# Nanobody variants against a BrnT family toxin

Target, a bacterial BrnT family toxin: MADFQNDEGHLEFTWDPNKATSNESKHGVSFEEASTVFRDPLARIFDNEIHSIEEPREIIIGHSTRNRLLLVCFTERGNKPHIFSARPATRRERQDYERHTWL

Starting nanobody, numbered sequentially along the chain: EVQLLESGGGLVQPGGSLRLSCAASGFTLNEDELSWVRQAPGKGPEWVSGIEGDDNDTYYADSVKGRFTISRDNSKNTLYLQMNSLRAEDTAVYYCARVKRLKYYYGILYRGQGTLVTVSS

Folding the sequences together gives this model.
Amino acid sequence: MADFQNDEGHLEFTWDPNKATSNESKHGVSFEEASTVFRDPLARIFDNEIHSIEEPREIIIGHSTRNRLLLVCFTERGNKPHIFSARPATRRERQDYERHTWL
Amino acid sequence: EVQLLESGGGLVQPGGSLRLSCAASGFTLNEDELSWVRQAPGKGPEWVSGIEGDDNDTYYADSVKGRFTISRDNSKNTLYLQMNSLRAEDTAVYYCARVKRLKYYYGILYRGQGTLVTVSS
Repeated sequence: MADFQNDEGHLEFTWDPNKATSNESKHGVSFEEASTVFRDPLARIFDNEIHSIEEPREIIIGHSTRNRLLLVCFTERGNKPHIFSARPATRRERQDYERHTWL
Repeated sequence: EVQLLESGGGLVQPGGSLRLSCAASGFTLNEDELSWVRQAPGKGPEWVSGIEGDDNDTYYADSVKGRFTISRDNSKNTLYLQMNSLRAEDTAVYYCARVKRLKYYYGILYRGQGTLVTVSS
């Protein structure tokens, strides 16, 4: 089985189920929770490492519906975000996020 | 000119209720997603709730599920947030925001100036 696909509301996502299991074991973050970050209108997106070829990687930082600030690493596959990893932000990453996020 | 104007904030006791309104002009509410976001004093902003433009699907942060209800009245071009069972941690300036879906994530196009909700004895 190639990739697991999960539709959350109007947004569609894919991911490798084995990576989802290992990410949750390692970081305590399910990819289901990670996908909710994409609905946070206060989230910010950065390029992760650009030179690396055919699948550019991006990072979104924002809050999940559980109100945890997460970094979610993804790339576009088939016009959908494909999630590779997700973890809570470090203290430095949270400070940097808060410095650049205003209402 | 696009404008969003929030109202209905005030001082309320814990356990109480408030209904926030957001009057929109310069666009119709059914074009994009609308959201409520809030910012407590000295803290970063927090998404609270959203409603889809066409199909009326609603979404909530876990901290407000079961207590807050987002709705809209397209004939009045007005978005609402019914807040029940209010707690001290709900104290914040609440902003109505027009959000746009950009392929697979969202961003704020416009927000109002906010209305203050204070939950205190």

All structures and binding outcomes here are computed predictions, and none has been measured experimentally.

## 1. Y106->F

Y106->F in CDR3 ranks far lower than the starting design, which remains the current lead. The tyrosine lies against target L11, R39 and P41 and hydrogen-bonds to R39. Phenylalanine keeps the ring but lacks the hydroxyl, so that bond may matter in this background, although the mutant cannot be placed reliably enough to tell.

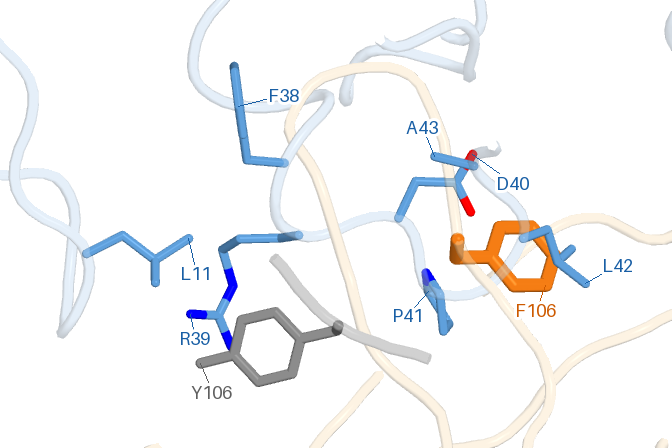
Y106->F overlaid on the earlier pose, with the old side chain gray, the new one orange and target residues, including L11, R39 and P41, blue. Only one of the repeated predictions is pictured each time, with dashes for its possible hydrogen bonds; only those that persist from model to model count as bonds in the text.

## 2. R101->W

With R101->W in CDR3, computed binding goes down. The arginine touches target H10 and L11 and donates a hydrogen bond to the H10 backbone. A rigid, bulky indole probably cannot reproduce that reach, but the mutant's modelled position is uncertain.

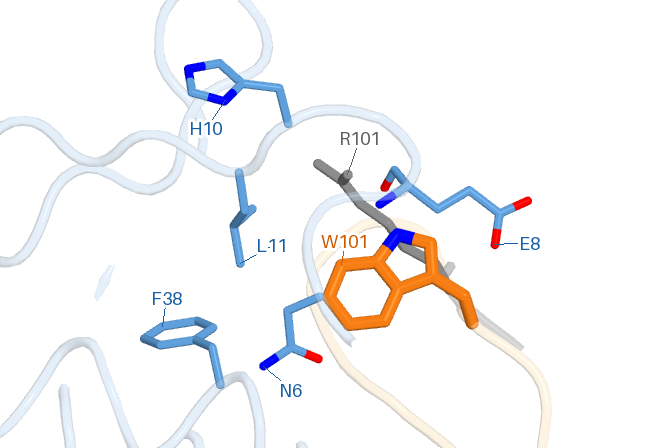
R101->W beside target E8, H10 and L11.

## 3. D57->Y

The CDR2 change D57->Y is expected to enhance affinity, and the mutant becomes the current lead. The aspartate only grazes target H10, and the tyrosine makes no consistent contact in this model, so the contacts do not explain the gain.

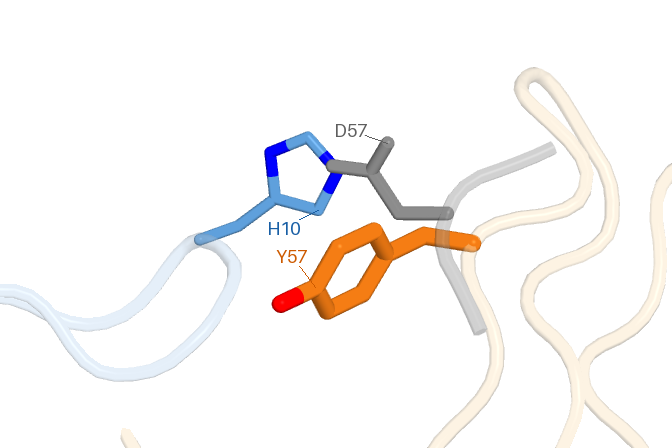
D57->Y with target H10.

## 4. Y104->I

The Y104->I mutant is predicted to bind much more weakly. In the current lead, this CDR3 tyrosine sits among target F38, F74, E76 and P81, a largely hydrophobic patch. Isoleucine gives no dependable complex. It is hydrophobic too, which suggests that the patch calls for the length and flat face of an aromatic ring.

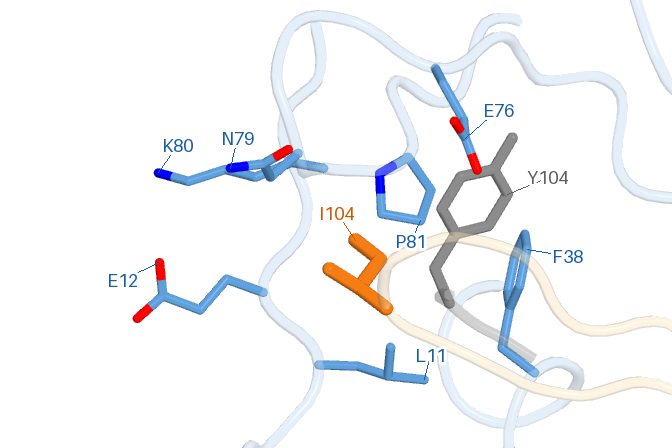
Y104->I near target F38, E76 and P81.

## 5. E52->L

E52->L in CDR2 leaves computed binding about level and is not carried forward. Glutamate rests against target H10 and hydrogen-bonds to it, whereas leucine lies against target G9 and H10 without the bond. Nonpolar contact may make up for the lost polar one.

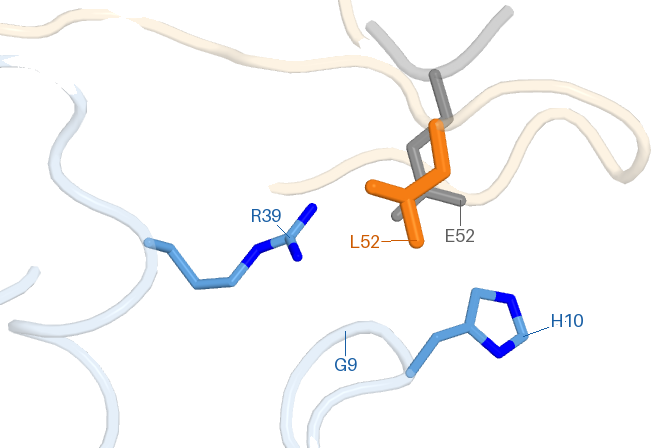
E52->L beside target G9, H10 and R39.

## 6. V99->L

Computed binding goes up with V99->L in CDR3, and the change is kept. Both side chains contact target P41, and the longer leucine may fit more snugly against the proline ring.

Elsewhere, binder E46 meets target N67, and binder E52 and R111 gain hydrogen bonds to the backbones of target H10 and L103, respectively. Binder E33 loses its salt bridge to target R39, while binder P45 and K103 lose contact with target T101 and N79. The benefit may therefore not be purely local.

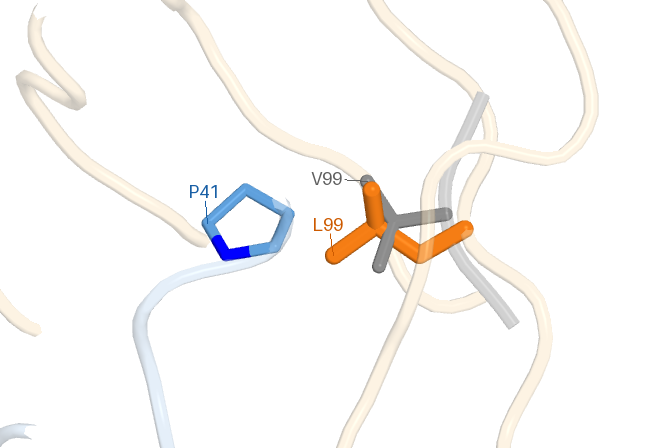
V99->L next to target P41.

## 7. S35->K

S35->K in CDR1 is expected to reduce affinity sharply. The small serine just brushes target P41, and the lysine mutant has no trustworthy placement. A plausible reading is that a long, charged side chain finds too little room or water beside this nonpolar spot.

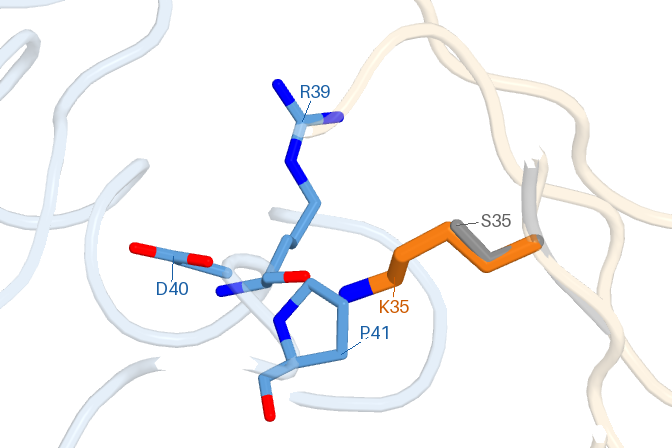
S35->K overlaid on the earlier pose, near target R39, D40 and P41.

## 8. D55->S, K103->R, Y105->G and G107->Q

The mutant combining D55->S, K103->R, Y105->G and G107->Q ranks higher and takes over as the current lead. The changed residues mostly give up contacts. In CDR2, S55 drops the aspartate's hydrogen bond to target H10. In CDR3, R103 only skims target E76, where lysine formed a salt bridge. G105 loses the tyrosine's contact with target I45, and Q107, like the glycine before it, hardly reaches target P41.

The gains appear on other binder residues. Y104 switches its hydrogen bond from target E58 to E76, and Y106 now touches and hydrogen-bonds to target H10. A flexible glycine between these tyrosines may let them settle better, but no single change can be credited.

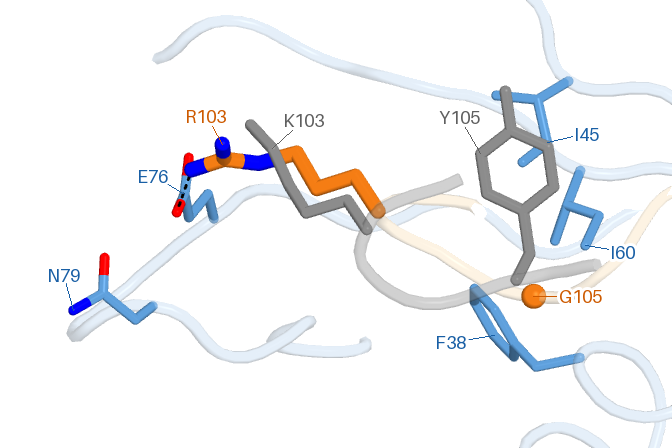
K103->R and Y105->G with target F38, I45 and E76.

## 9. E52->D

E52->D sends computed binding far down. In the current lead, the glutamate contacts target G9 and H10, hydrogen-bonds to the side chain and backbone of H10, and forms a salt bridge with target R39. Aspartate keeps the charge but is one carbon shorter, and no convincing complex emerges. Since leucine is tolerated in mutant 5, lost bonds alone seem an insufficient reason. The cost may come from holding a charge in the interface just short of its partners.

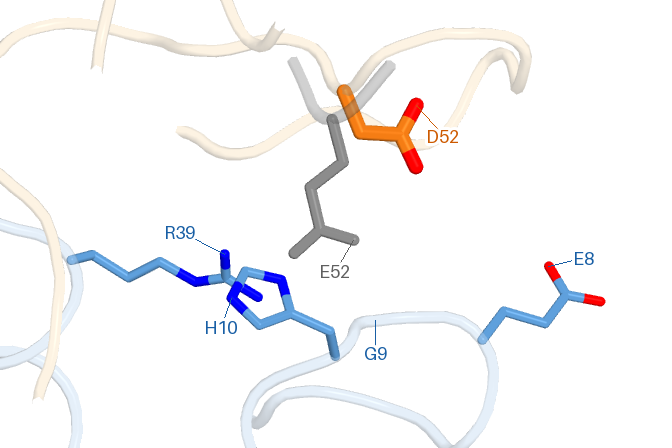
E52->D overlaid on the earlier pose, with target G9, H10 and R39.

## 10. S55->G, N56->D, Y57->R and Y104->F

Together, S55->G, N56->D, Y57->R and Y104->F rank much lower. Binder positions 55 and 56 have no lasting target contact before or after. Y57, which in the current lead lies against target G9 and R39, becomes an arginine that keeps only G9 and may be repelled by the positive R39. F104 loses the hydrogen bond to target E76 but stays in its patch, adding target N79 and K80. Binder E52 also loses its packing and a hydrogen bond with target H10. The effects of the four changes cannot be separated.

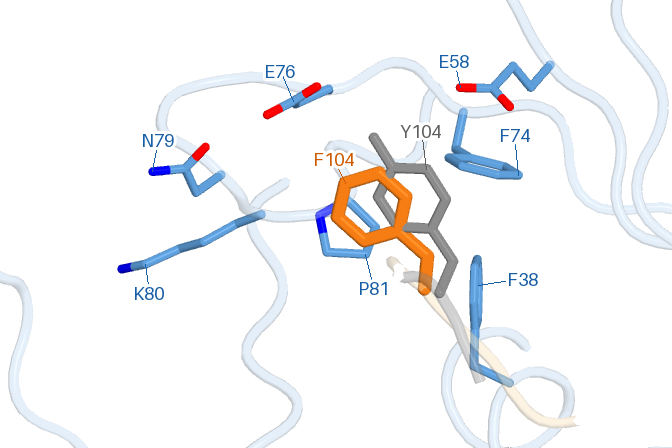
Y104->F among target F38, F74, E76 and P81.

## 11. Y104->N

Far weaker binding is predicted for Y104->N. The tyrosine covers target F38, F74 and P81 while hydrogen-bonding to target E76, and the mutant's position is unresolved. Asparagine can form hydrogen bonds but offers little nonpolar surface. As with isoleucine, the missing ring is the likely cause.

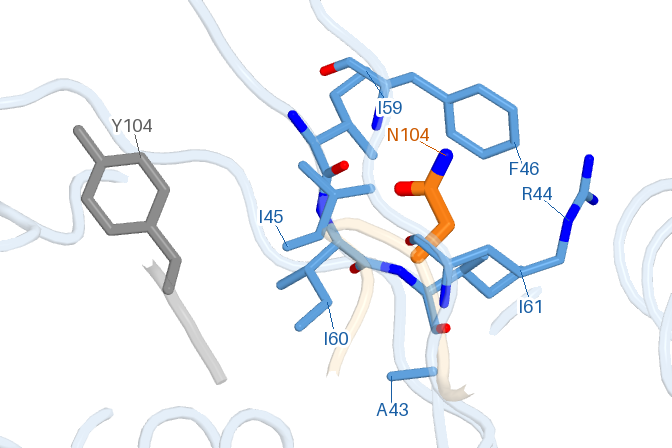
Y104->N overlaid on the earlier pose, with target I45, F46 and I60.

## 12. Y57->T

Y57->T is expected to reduce affinity greatly. Threonine keeps neither of the tyrosine's contacts with target G9 and R39. The nanobody also shifts, and its framework residue W47 loses contact with target D40 and T65, along with a hydrogen bond to the target H63 backbone. The large ring at 57 may help set the orientation of the whole binder.

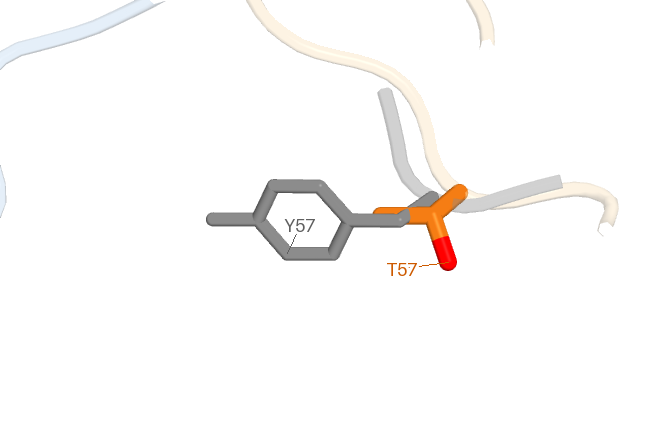
Y57->T with the old binder overlaid on the new pose and no target residue near enough to draw.

## 13. E52->L, R101->K, Y104->F and G105->S

The mutant carrying E52->L, R101->K, Y104->F and G105->S ranks about even with the current lead, which stays. L52 gives up the polar bonds to target H10 and R39, and K101 loses the arginine's hold on H10. Binder Y106 and Y57 also let go of target H10 and R39, respectively, while S105 only grazes target F38 and I45.

In return, F104 adds target N79 and K80, binder W47 reaches target S64, and the backbone of binder Y60 hydrogen-bonds to target T65. These gains may offset the losses. In this combination, at least, the hydroxyl at 104 appears dispensable.

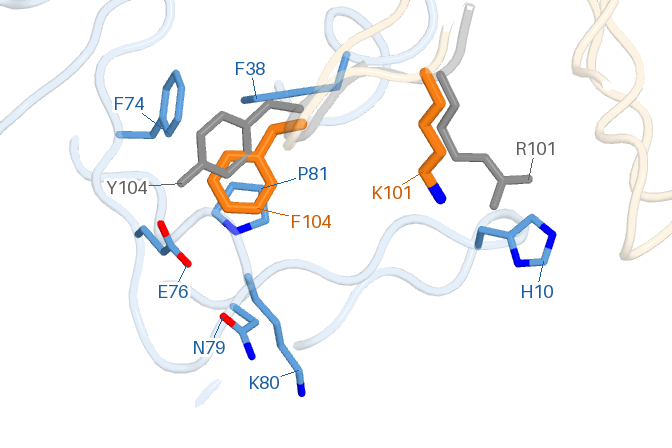
Y104->F and R101->K with target H10, F38, F74 and E76.

## 14. Y106->F

Y106->F, now made on the current lead, has little effect on computed binding. The tyrosine contacts target H10, R39 and P41 and hydrogen-bonds to the first two, while phenylalanine merely rests on R39. The contacts do not explain why a change so costly in mutant 1 is tolerated here. Perhaps the changes kept since then make the interface less dependent on this hydroxyl.

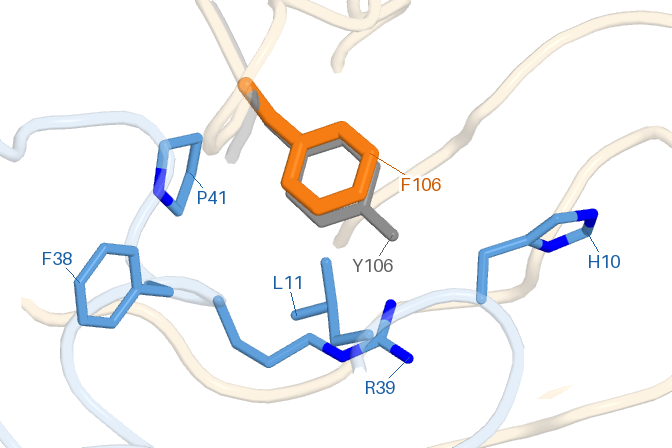
Y106->F beside target H10, R39 and P41.

## 15. E52->V, Y57->R, R101->G and Y104->F

Computed binding drops steeply with E52->V, Y57->R, R101->G and Y104->F. V52 and G101 both lose hydrogen bonds to target H10, and the salt bridge from 52 to target R39 disappears. R57 leaves R39, touching target G9 and H10 and bonding to the G9 backbone. F104 makes the same contacts as in the neutral mutant 13, so suspicion falls on the other three changes, without singling one out.

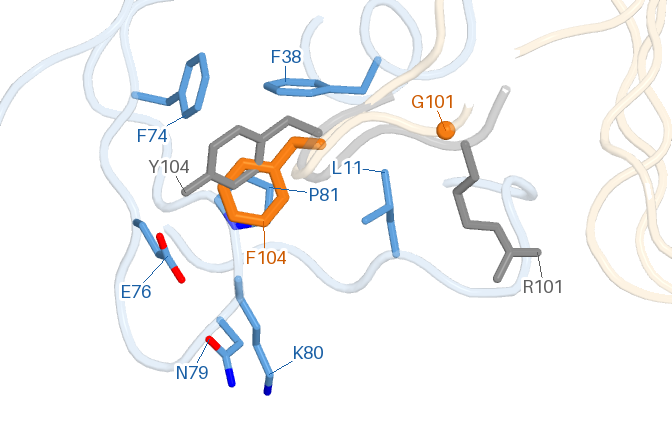
Y104->F and R101->G with target L11, F38, F74 and P81.

## 16. Y57->N

With Y57->N, the nanobody is predicted to bind far more weakly. The ring that lies across target G9 and R39 is gone, and the mutant has no well-defined binding position. Together with the threonine result, this suggests that a small polar side chain cannot replace the broad face of tyrosine.

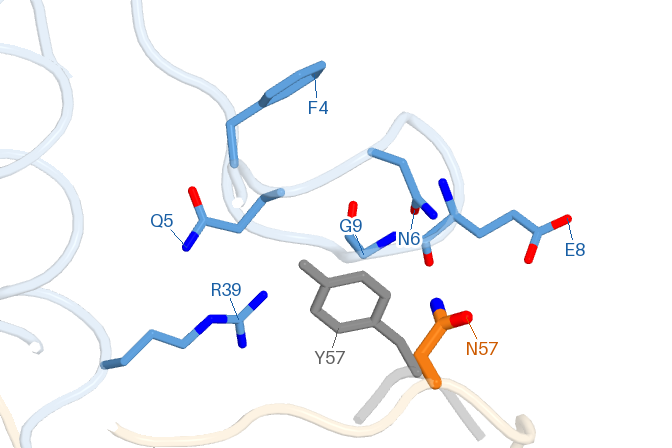
Y57->N overlaid on the earlier pose, near target E8, G9 and R39.

## 17. Y59->N, R103->W, Y106->R and I108->L

Combining Y59->N, R103->W, Y106->R and I108->L gives a mutant that ranks far lower. In the current lead, Y59 and Y106 both lean on target R39, I108 covers target P41 and L42, and R103 scarcely meets target E76. The new contacts cannot be modelled with confidence. Removing two rings from around R39 and adding a positive charge there is a plausible cause, though no change is isolated.

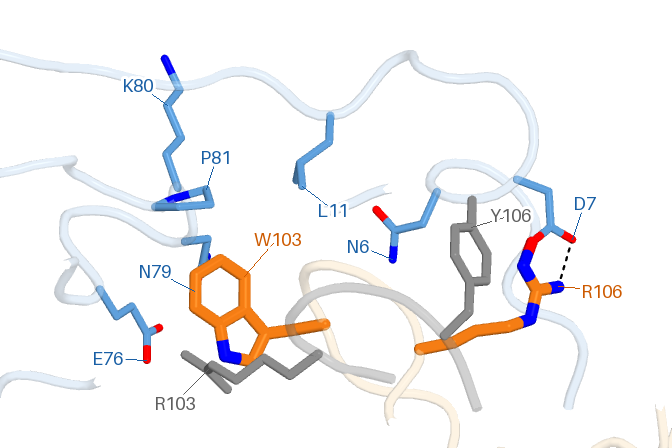
Y106->R and R103->W with target L11, E76, N79 and P81.

## The best design and what the target favors

Mutant 8 is the best design overall and ranks far higher than the start. It carries D55->S, D57->Y, V99->L, K103->R, Y105->G and G107->Q, and its interface is predicted with confidence.

Final sequence: EVQLLESGGGLVQPGGSLRLSCAASGFTLNEDELSWVRQAPGKGPEWVSGIEGDSNYTYYADSVKGRFTISRDNSKNTLYLQMNSLRAEDTAVYYCARLKRLRYGYQILYRGQGTLVTVSS

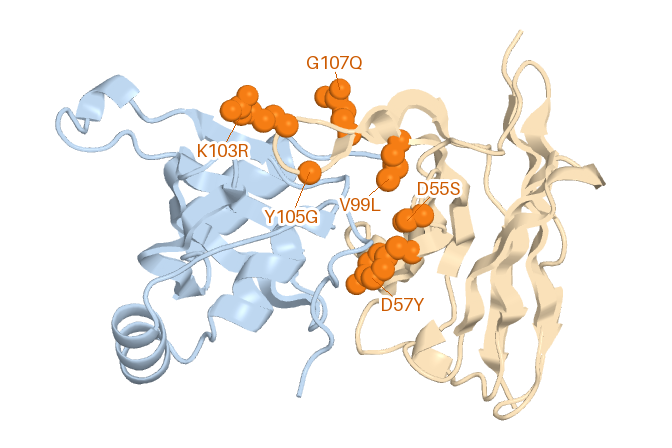
The final complex, with the target pale blue, the binder pale orange and side chains that differ from the start as orange spheres.

The predictions favor aromatic rings at two sites. Binder position 104 needs one for the patch formed by target F38, F74 and P81, with tyrosine also bonding to target E76. Binder Y57, Y59 and Y106 gather around target R39, and the need for the hydroxyl at 106 depends on the rest of the design. Near target H10, arginine is favored over tryptophan at 101, and position 52 accepts glutamate or leucine.

Target P41 and L42 suit aliphatic side chains, with leucine preferred to valine at 99 and I108 alongside. The framework also contributes in the model, though these positions are untested: W47 spans target R39 to P41, D62 forms a backbone hydrogen bond with target T65, and V37, P45, Y95 and R111 surround target L103.

The predictions argue against isoleucine or asparagine at 104, small polar residues and possibly arginine at 57, aspartate at 52 and lysine at 35. They favor keeping the aromatic and aliphatic packing intact, while the polar contacts at binder positions 33, 55 and 103 appear expendable.